User: The target is a group III truncated hemoglobin from bacteria, and the binder is a minibinder.
Target sequence: MSGASAPAHRGRDLDDRVEITEFVTRFYRAIAQDDQFHRYFHTIANVDWHAHTLDLADFWTAVLLGEPHQHAVETIEAHRWLHDTEPFDDNLFELWVEILDATLDGGWNGPMTESARRRGRGLAWAMAKRLTGHTPRRTP
Starting binder sequence: MGETEEERSERKARLTKLVIEIFEDVIEHFAEENDLDDPDDRQALINYLYFVLDFLAMFFPGVDVEAAREFIEEIREELQ

Here is the predicted structure of the unmutated complex.
Amino acid sequence: MSGASAPAHRGRDLDDRVEITEFVTRFYRAIAQDDQFHRYFHTIANVDWHAHTLDLADFWTAVLLGEPHQHAVETIEAHRWLHDTEPFDDNLFELWVEILDATLDGGWNGPMTESARRRGRGLAWAMAKRLTGHTPRRTP
Amino acid sequence: MGETEEERSERKARLTKLVIEIFEDVIEHFAEENDLDDPDDRQALINYLYFVLDFLAMFFPGVDVEAAREFIEEIREELQ
């Protein structure tokens, strides 16, 4: 009765902080290296990408693993002075979702990975709808 | 230099309303895919709303973070 064990691995799941941190690191690096995103992030001259990645890993860990996440008003206010840009255009949310999907597909597989895909696409959908009037083709 | 205090206040109010509308869309979508009777899903929703706030405040300096946080905490209390 060995039929319960999967015979092939497709990658690890996003089911602990180590894996989630690696995902966020790859995802954010891909975003930061994209020329279209450089227009928005390049103007944030003092962004500490290491600290920002850690904050995003805290977010993804909280959302995926159900752990409480504290967002002090002071912490959020510290972030708001990093950027003063035009409203997002349609292409940024499409690109964000494309990079999200590619990053997940490149390293992870499993139910938590699909949860991350749905939640990331849902975030982009909700923000794009209100900020641009359009939604990404890749829906949650 | 070109924007009056009244104009700044109106833009802040408009942007904060937009953020709350985004929260409402996120909540509606989350409830379609998750079980809000499950306390873990309720906590995940609250974490998700704070992520949205942090993201939007980063890119829109006019967002009233305290007003948005108060809305999220009202949602938390309603969900118990």
Everything said here about structure or binding comes from computation, and no assay stands behind it.

User: In which direction does the pair isoleucine 22 to asparagine and phenylalanine 55 to tyrosine push binding?

Model: Downward, by prediction, so the starting sequence stays the working design. On the binder's first helix, Ile22 lies against target Met127, Arg130 and Leu131. On the second, Phe55 covers Met127. With both substitutions the model no longer settles on a trustworthy complex, so the new contacts can't be read. A likely reason is that each change brings a polar group to a greasy patch, but the pair doesn't show which one matters.

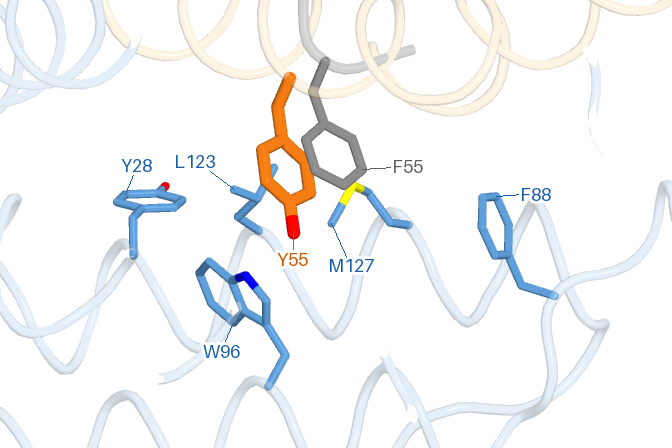
Phenylalanine 55 to tyrosine near target Phe88, Leu123 and Met127, with the old side chain gray, the new one orange and the target blue. Each close-up shows one of several predicted models, with close polar atoms joined by dashes; the discussion ignores those that don't recur across predictions.

User: Can asparagine 34 to aspartate, together with alanine 57 to glutamate, be regarded as beneficial for engagement of the target?

Model: No, the pair is predicted to be inconsequential, and the working design stands. Asn34, in the loop after helix 1, only grazes target Arg119, while Asp34 forms a salt bridge with it. Ala57, on helix 2, sits at the edge of Ile76 and Arg80, and Glu57 keeps just a marginal touch on Ile76. The contacts don't say why a new salt bridge brings no gain.

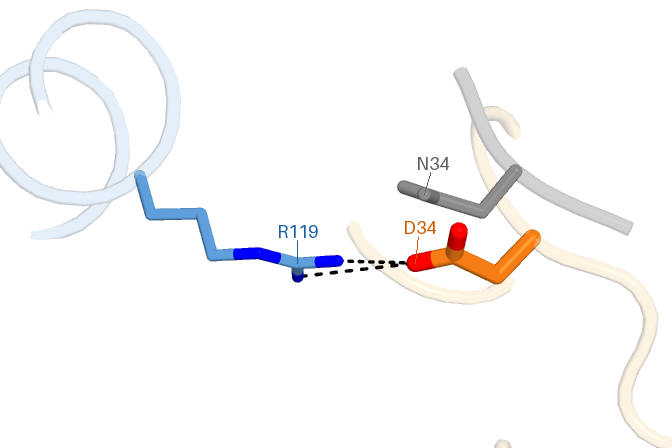
Asparagine 34 to aspartate, with target Arg119.

User: Which direction does binding move with methionine 58 to proline plus phenylalanine 59 to isoleucine?

Model: Nowhere; it is predicted to stay flat, and neither substitution is carried forward. Both residues are near the end of helix 2. Met58 rests on target His52, whereas Pro58 meets Ala78. Phe59 touches Phe41 and Phe88, and Ile59 keeps only Phe88. The binder also shifts in its modelled pose, and Phe60 loses Phe88. Ile59 is still hydrophobic, which may be part of why the pair is tolerated.

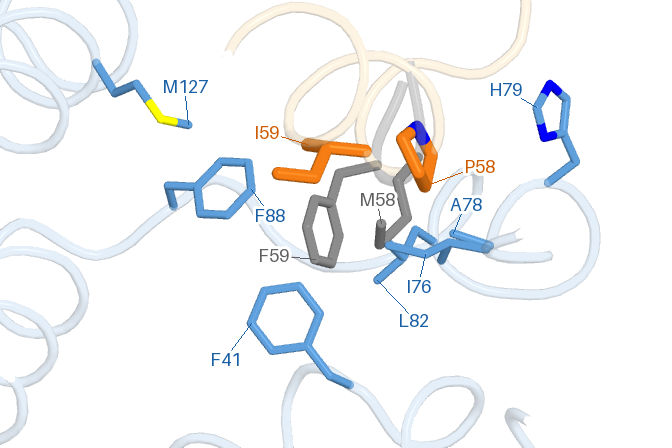
Methionine 58 to proline and phenylalanine 59 to isoleucine, near target Phe41, Ala78, Leu82 and Phe88.

User: Is the variant with phenylalanine 51 to leucine and phenylalanine 55 to leucine a stronger or weaker binder than the working design?

Model: Weaker, according to the prediction, so both phenylalanines stay. Phe51 nestles against target Phe59 and Leu123, and Phe55 against Met127, all from helix 2. With two leucines the complex can't be placed reliably. Leucine is hydrophobic too, so the loss probably reflects its smaller, non-aromatic side chain, though this round can't divide the blame.

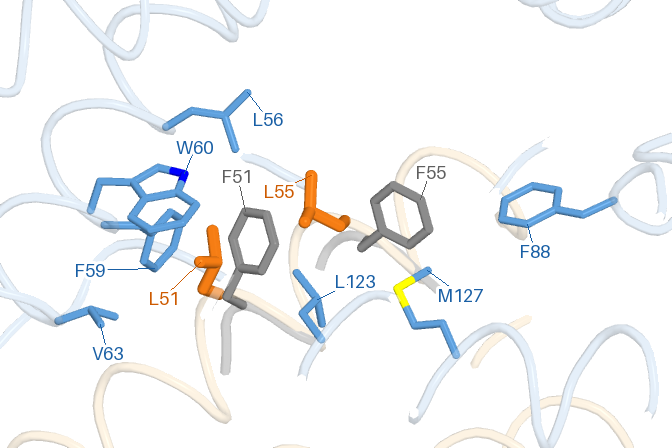
Phenylalanines 51 and 55 to leucine, near target Phe59, Leu123 and Met127.

User: In which direction do tyrosine 48 to glutamate and valine 65 to glutamine push binding?

Model: Downward in the predictions, and the working design is unchanged. Tyr48, on helix 2, lies along target Val63 and Arg119, and its side chain hydrogen-bonds to the backbone of Arg119 and Leu123. Val65, on helix 3, has only light contact with Val73, Glu77 and Arg80. The variant yields no dependable pose. Glutamate lacks tyrosine's aromatic ring, which may well matter here, but the glutamine came with it.

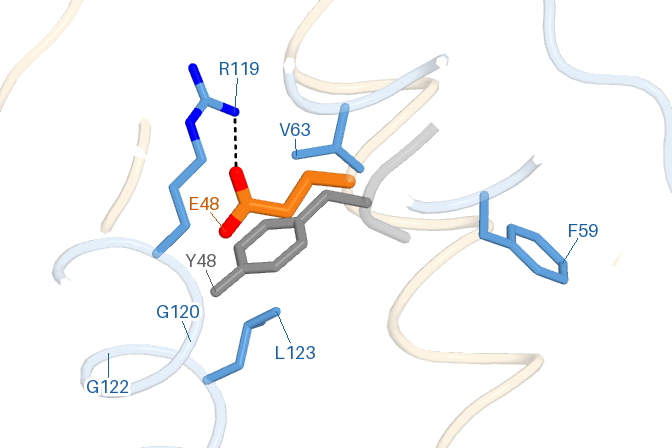
Tyrosine 48 to glutamate, near target Val63, Arg119 and Leu123.

User: Can asparagine 47 to leucine, again with tyrosine 48 to glutamate, be regarded as beneficial?

Model: No, it is predicted to be detrimental, and both original residues remain. The side chain of Asn47 hydrogen-bonds to the backbone of target Ala62, Glu67 and His69, and it also rests on Ala62. Leucine's side chain can't form hydrogen bonds, so those links would be lost along with Tyr48's. The model again finds no reliable arrangement, and the two effects can't be separated.

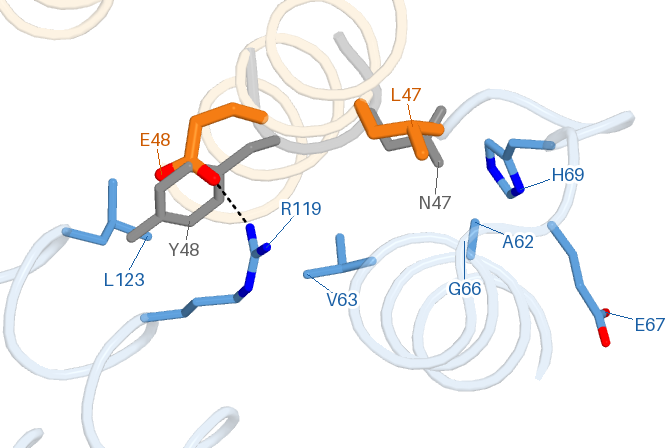
Asparagine 47 to leucine and tyrosine 48 to glutamate, near target Ala62, Glu67, His69 and Arg119.

User: Which direction does binding move with phenylalanine 55 to leucine on its own?

Model: Downward, by prediction, and Phe55 stays in the working design. This round isolates the position: losing the ring that covers target Met127 is enough to leave the model without a credible complex. The smaller, non-aromatic leucine seems a poor replacement. It also means the earlier double leucine variant could have failed through this position alone, leaving Phe51's share unknown.

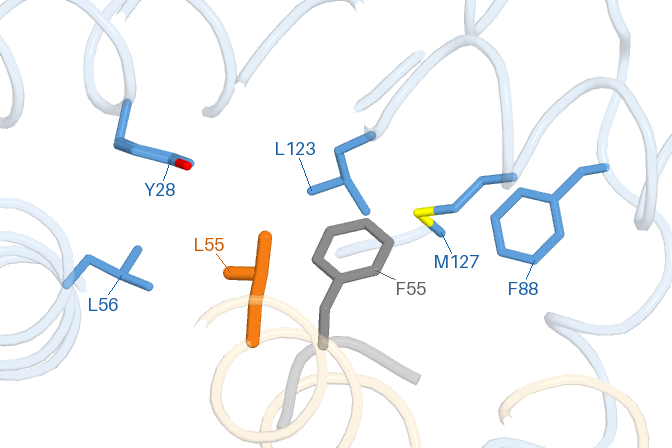
Phenylalanine 55 to leucine, near target Phe88, Leu123 and Met127.

User: Is the variant with tyrosine 48 to histidine and methionine 58 to isoleucine stronger or weaker than the working design?

Model: Weaker, as predicted, so neither substitution is kept. Tyr48 again stands to lose its contacts with target Val63 and Arg119 and its hydrogen bonds to the backbone of Arg119 and Leu123. Met58 starts out against His52. The new pose is too uncertain to read. Histidine is aromatic but smaller than tyrosine, so it may not reach as much of the surface; the isoleucine could also contribute.

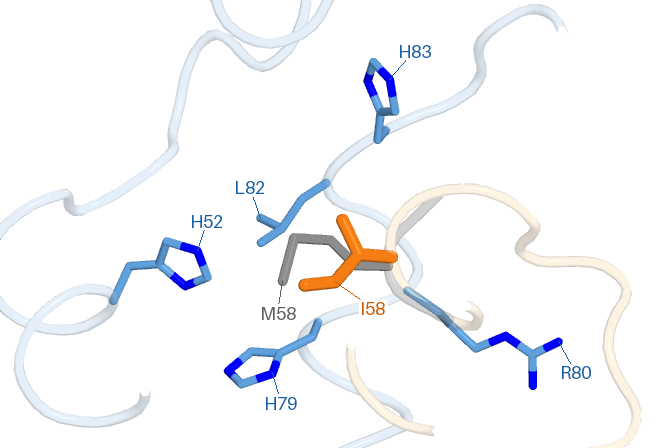
Methionine 58 to isoleucine, laid onto the earlier design's pose, near target His52, His79 and Leu82.

User: In which direction do aspartate 25 to lysine and leucine 53 to valine push binding?

Model: Downward in the predictions, and the working design holds. Asp25, on helix 1, makes salt bridges with target Lys129 and Arg130. Leu53, on helix 2, has no lasting contact with the target. The variant's pose can't be trusted. Lysine would put a positive charge beside two others, so repulsion is the likelier cause, although the valine was not tested apart from it.

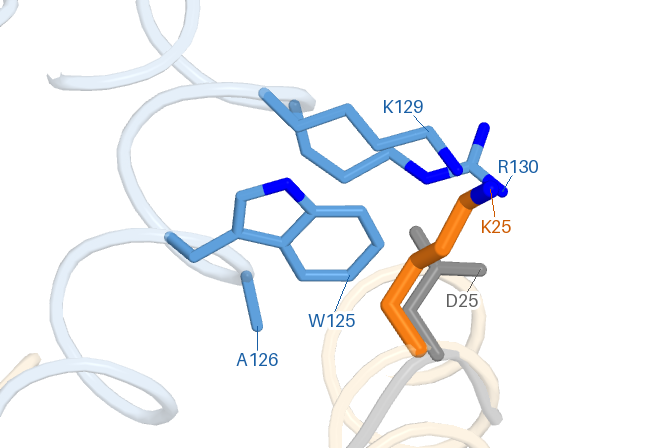
Aspartate 25 to lysine, laid onto the earlier design's pose, near target Lys129 and Arg130.

User: Can histidine 29 to glutamine be regarded as beneficial for engagement of the target?

Model: Yes, it is predicted to be beneficial, and by a large margin, so Gln29 joins the working design. His29, on helix 1, rests on target Pro140. Gln29 instead lies against Gly122, and its side chain hydrogen-bonds to that residue's backbone. Elsewhere Glu33 gains a salt bridge with Arg118, Asp54 meets His79 and Phe59 reaches Tyr40. The new hydrogen bond plausibly helps, but the wider changes may count as well.

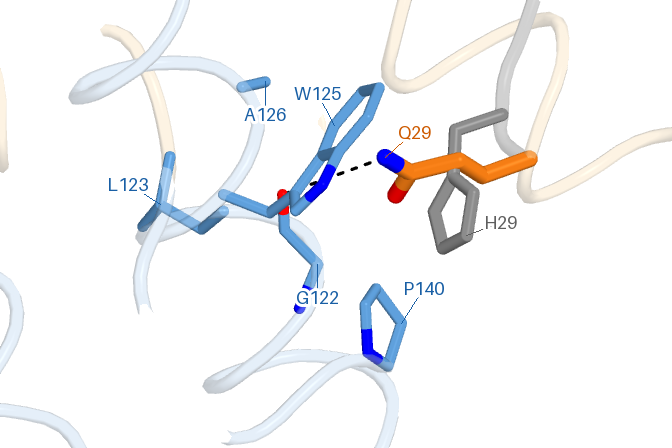
Histidine 29 to glutamine, near target Gly122 and Pro140.

User: Which direction does binding move when aspartate 54 to tyrosine and alanine 57 to serine are added?

Model: Upward, by prediction, and both are carried forward. Asp54, on helix 2, touches target Phe59 and His79 and hydrogen-bonds to His79. Tyr54 gives up that bond for one to His52 and spreads over His52, Leu56, Phe59 and Ile76. Ser57 stays peripheral, near Ile76, Arg80 and Trp81, and Tyr50 now meets Ala72. Tyrosine's large aromatic side chain suits this mostly hydrophobic patch and probably drives the gain, though the pair was not split.

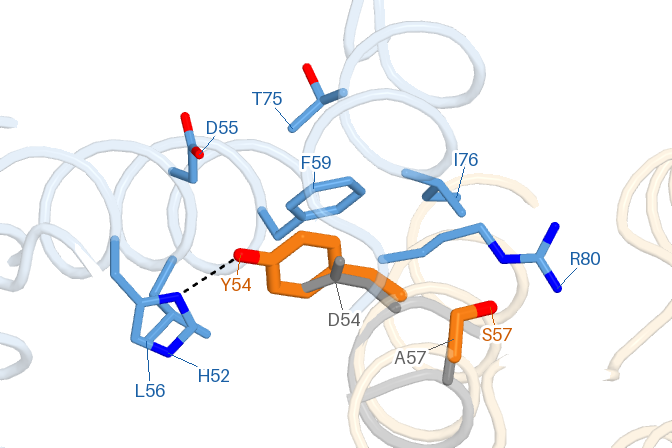
Aspartate 54 to tyrosine and alanine 57 to serine, near target His52, Leu56, Phe59 and Ile76.

User: Is the variant with asparagine 47 to valine and tyrosine 50 to serine stronger or weaker than the working design?

Model: Weaker, in the prediction, so Asn47 and Tyr50 stay. Asn47's side chain bonds to the backbone of target Ala62 and Glu67; Val47 has only packing against Ala62, Val63 and His69. Ser50 still touches Ala72, as Tyr50 does. Gln43 also loses Pro68, Tyr48 its bond to Leu123's backbone, and Val63 its backbone bond to Arg80. The loss of Asn47's hydrogen bonds is a reasonable suspect, not a proven one.

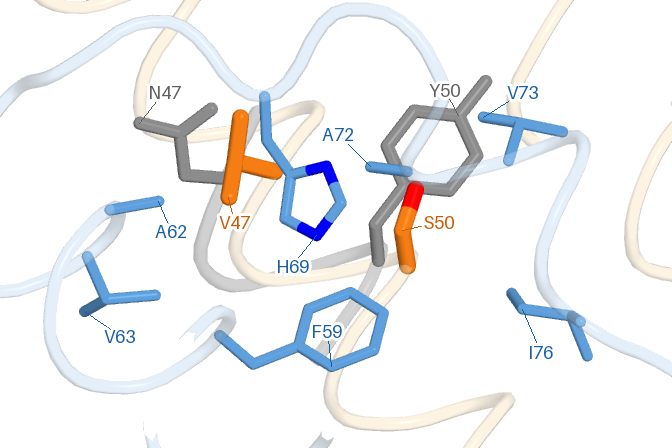
Asparagine 47 to valine and tyrosine 50 to serine, near target Ala62, Val63, His69 and Ala72.

User: In which direction do isoleucine 22 to valine and methionine 58 to arginine push binding?

Model: Nowhere; it is predicted to stay put, and the working design is kept. Val22 holds target Ala126 and Arg130 but loses Met127. Met58 touches Trp81, and Arg58 adds His79, while Phe59 lets go of Tyr40. Valine is hydrophobic like isoleucine, only smaller, which may explain why so little changes on helix 1.

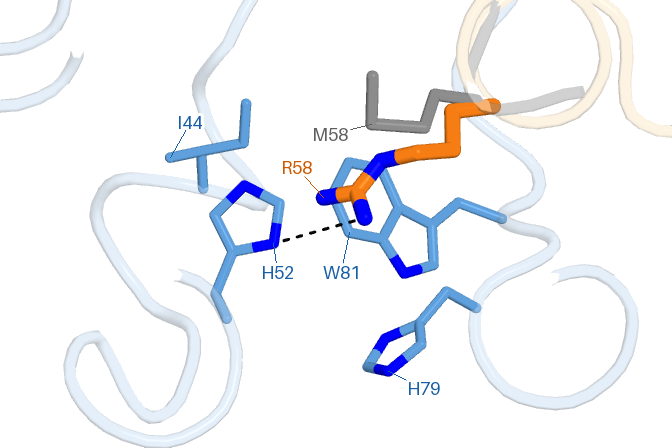
Methionine 58 to arginine, near target His52, His79 and Trp81.

User: Can asparagine 34 to aspartate alone be regarded as beneficial?

Model: No, it is predicted to be inconsequential, and Asn34 remains. Asp34 again replaces a faint touch with a salt bridge to target Arg119, and Asn47 gains contact with Val63. Even by itself, the added charge pairing brings no clear advantage, and the contacts don't reveal what offsets it.

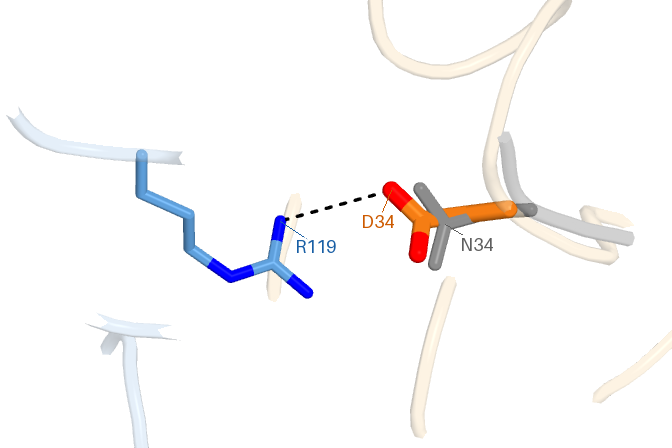
Asparagine 34 to aspartate, with target Arg119, in the updated working design.

User: Which direction does binding move with aspartate 40 to lysine and alanine 44 to isoleucine?

Model: Upward, by prediction, and both enter the working design. Neither original residue, both on helix 2, has a stable contact. Ile44 now lies against target Gly66 and Arg119, while Lys40 only skims Leu65 and Gly66. Asn47 gains Val63, Tyr48 gains Leu123 and Phe51 gains Leu56, but Phe30 loses Arg119 and Glu33 loses its salt bridge with Arg118. Isoleucine's larger hydrophobic side chain probably helps; Lys40's part is unresolved.

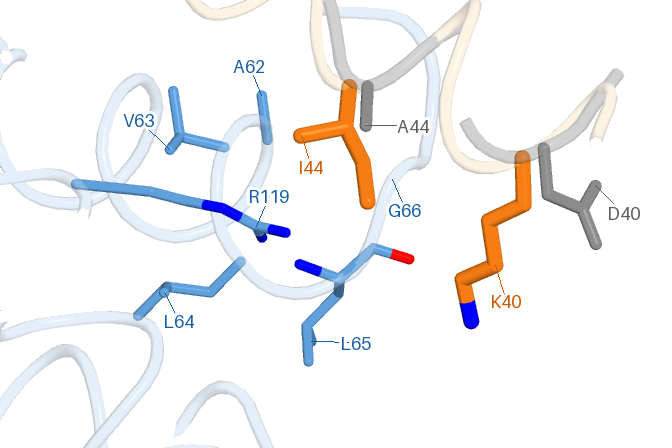
Alanine 44 to isoleucine and aspartate 40 to lysine, near target Leu65, Gly66 and Arg119.

User: Is the variant with arginine 14 to glutamate and glutamate 21 to glycine stronger or weaker than the working design?

Model: Neither; it is predicted to be about on par, so nothing is carried forward. Residue 14 has no stable contact either way. Glu21 gives up its salt bridge with target Arg130, and Gly21 offers a backbone hydrogen bond to the same residue. Ile22 gains Leu131 and Glu33 regains Arg118, which may compensate for the lost charge pairing.

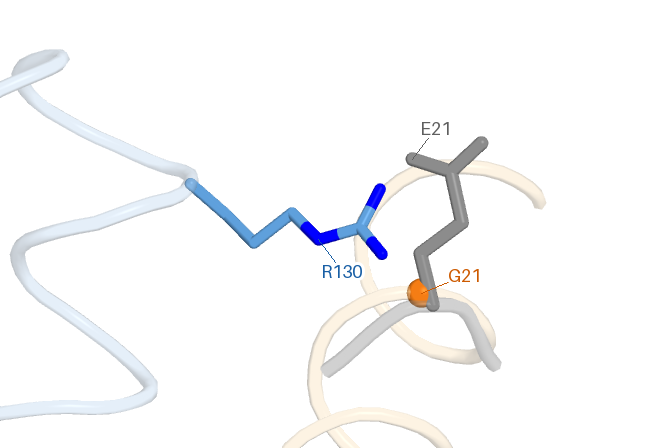
Glutamate 21 to glycine, near target Arg130.

User: In which direction do isoleucine 22 to valine and methionine 58 to proline push binding?

Model: Downward, by prediction, and the working design stands. Val22 keeps all of Ile22's contacts: target Ala126, Met127 and Arg130. Pro58 keeps Leu82 but loses His52, while Tyr54 gains Asp55. These small shifts don't really explain the result, especially as proline 58 was tolerated earlier beside isoleucine 59.

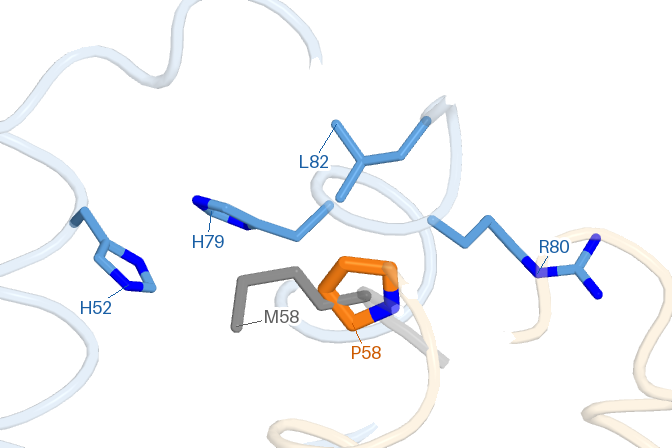
Methionine 58 to proline, near target His52, His79 and Leu82.

User: Which design comes out best, then?

Model: The one carrying Gln29, Lys40, Ile44, Tyr54 and Ser57, predicted to bind far better than the start, with a confidently modelled interface.
Final binder sequence: MGETEEERSERKARLTKLVIEIFEDVIEQFAEENDLDDPKDRQILINYLYFVLYFLSMFFPGVDVEAAREFIEEIREELQ

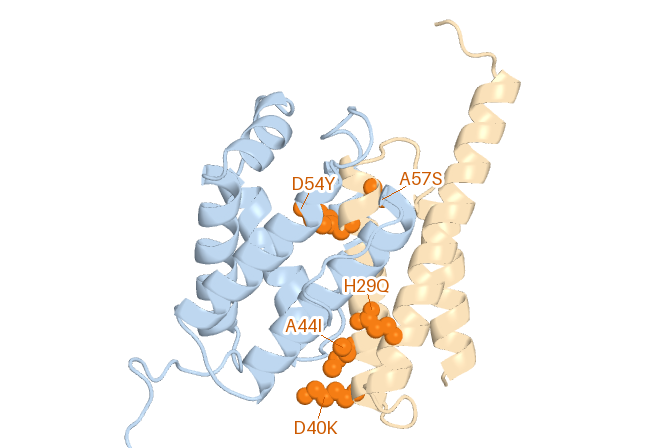
The whole final complex, target pale blue and binder pale orange, with side chains that differ from the start as orange spheres.

User: What does this target want from a binder?

Model: The predictions favor two helices with different jobs. On helix 1, position 22 should stay hydrophobic against target Ala126, Met127 and Arg130; valine looks usable, though its rounds were mixed and never isolated it. Position 25 favors an acid facing Lys129 and Arg130, and a positive charge there is best avoided. Gln29, beside Gly122, is the clearest single gain. Glu21's salt bridge appears dispensable, at least when position 14 changes too.

Helix 2 carries most of the interface. Phe55 should keep its ring over Met127, since leucine alone is predicted to be damaging. Phe51 is probably best left aromatic, though it was only tested alongside that change. Tyr48 and Asn47 are worth keeping for their side-chain hydrogen bonds to the target's backbone; every replacement tried fared worse, but always in company. A large aromatic at 54 suits the patch around His52, Leu56, Phe59 and Ile76, and a hydrophobic residue at 44 suits Gly66 and Arg119, each with some credit possibly owed to its partner.

Position 58 gives no firm rule, because its results vary with the accompanying substitution. Asp34 shows that an extra salt bridge needn't improve predicted binding. Above all, avoid trading the central aromatics for smaller side chains, or Asn47 for a purely hydrophobic one.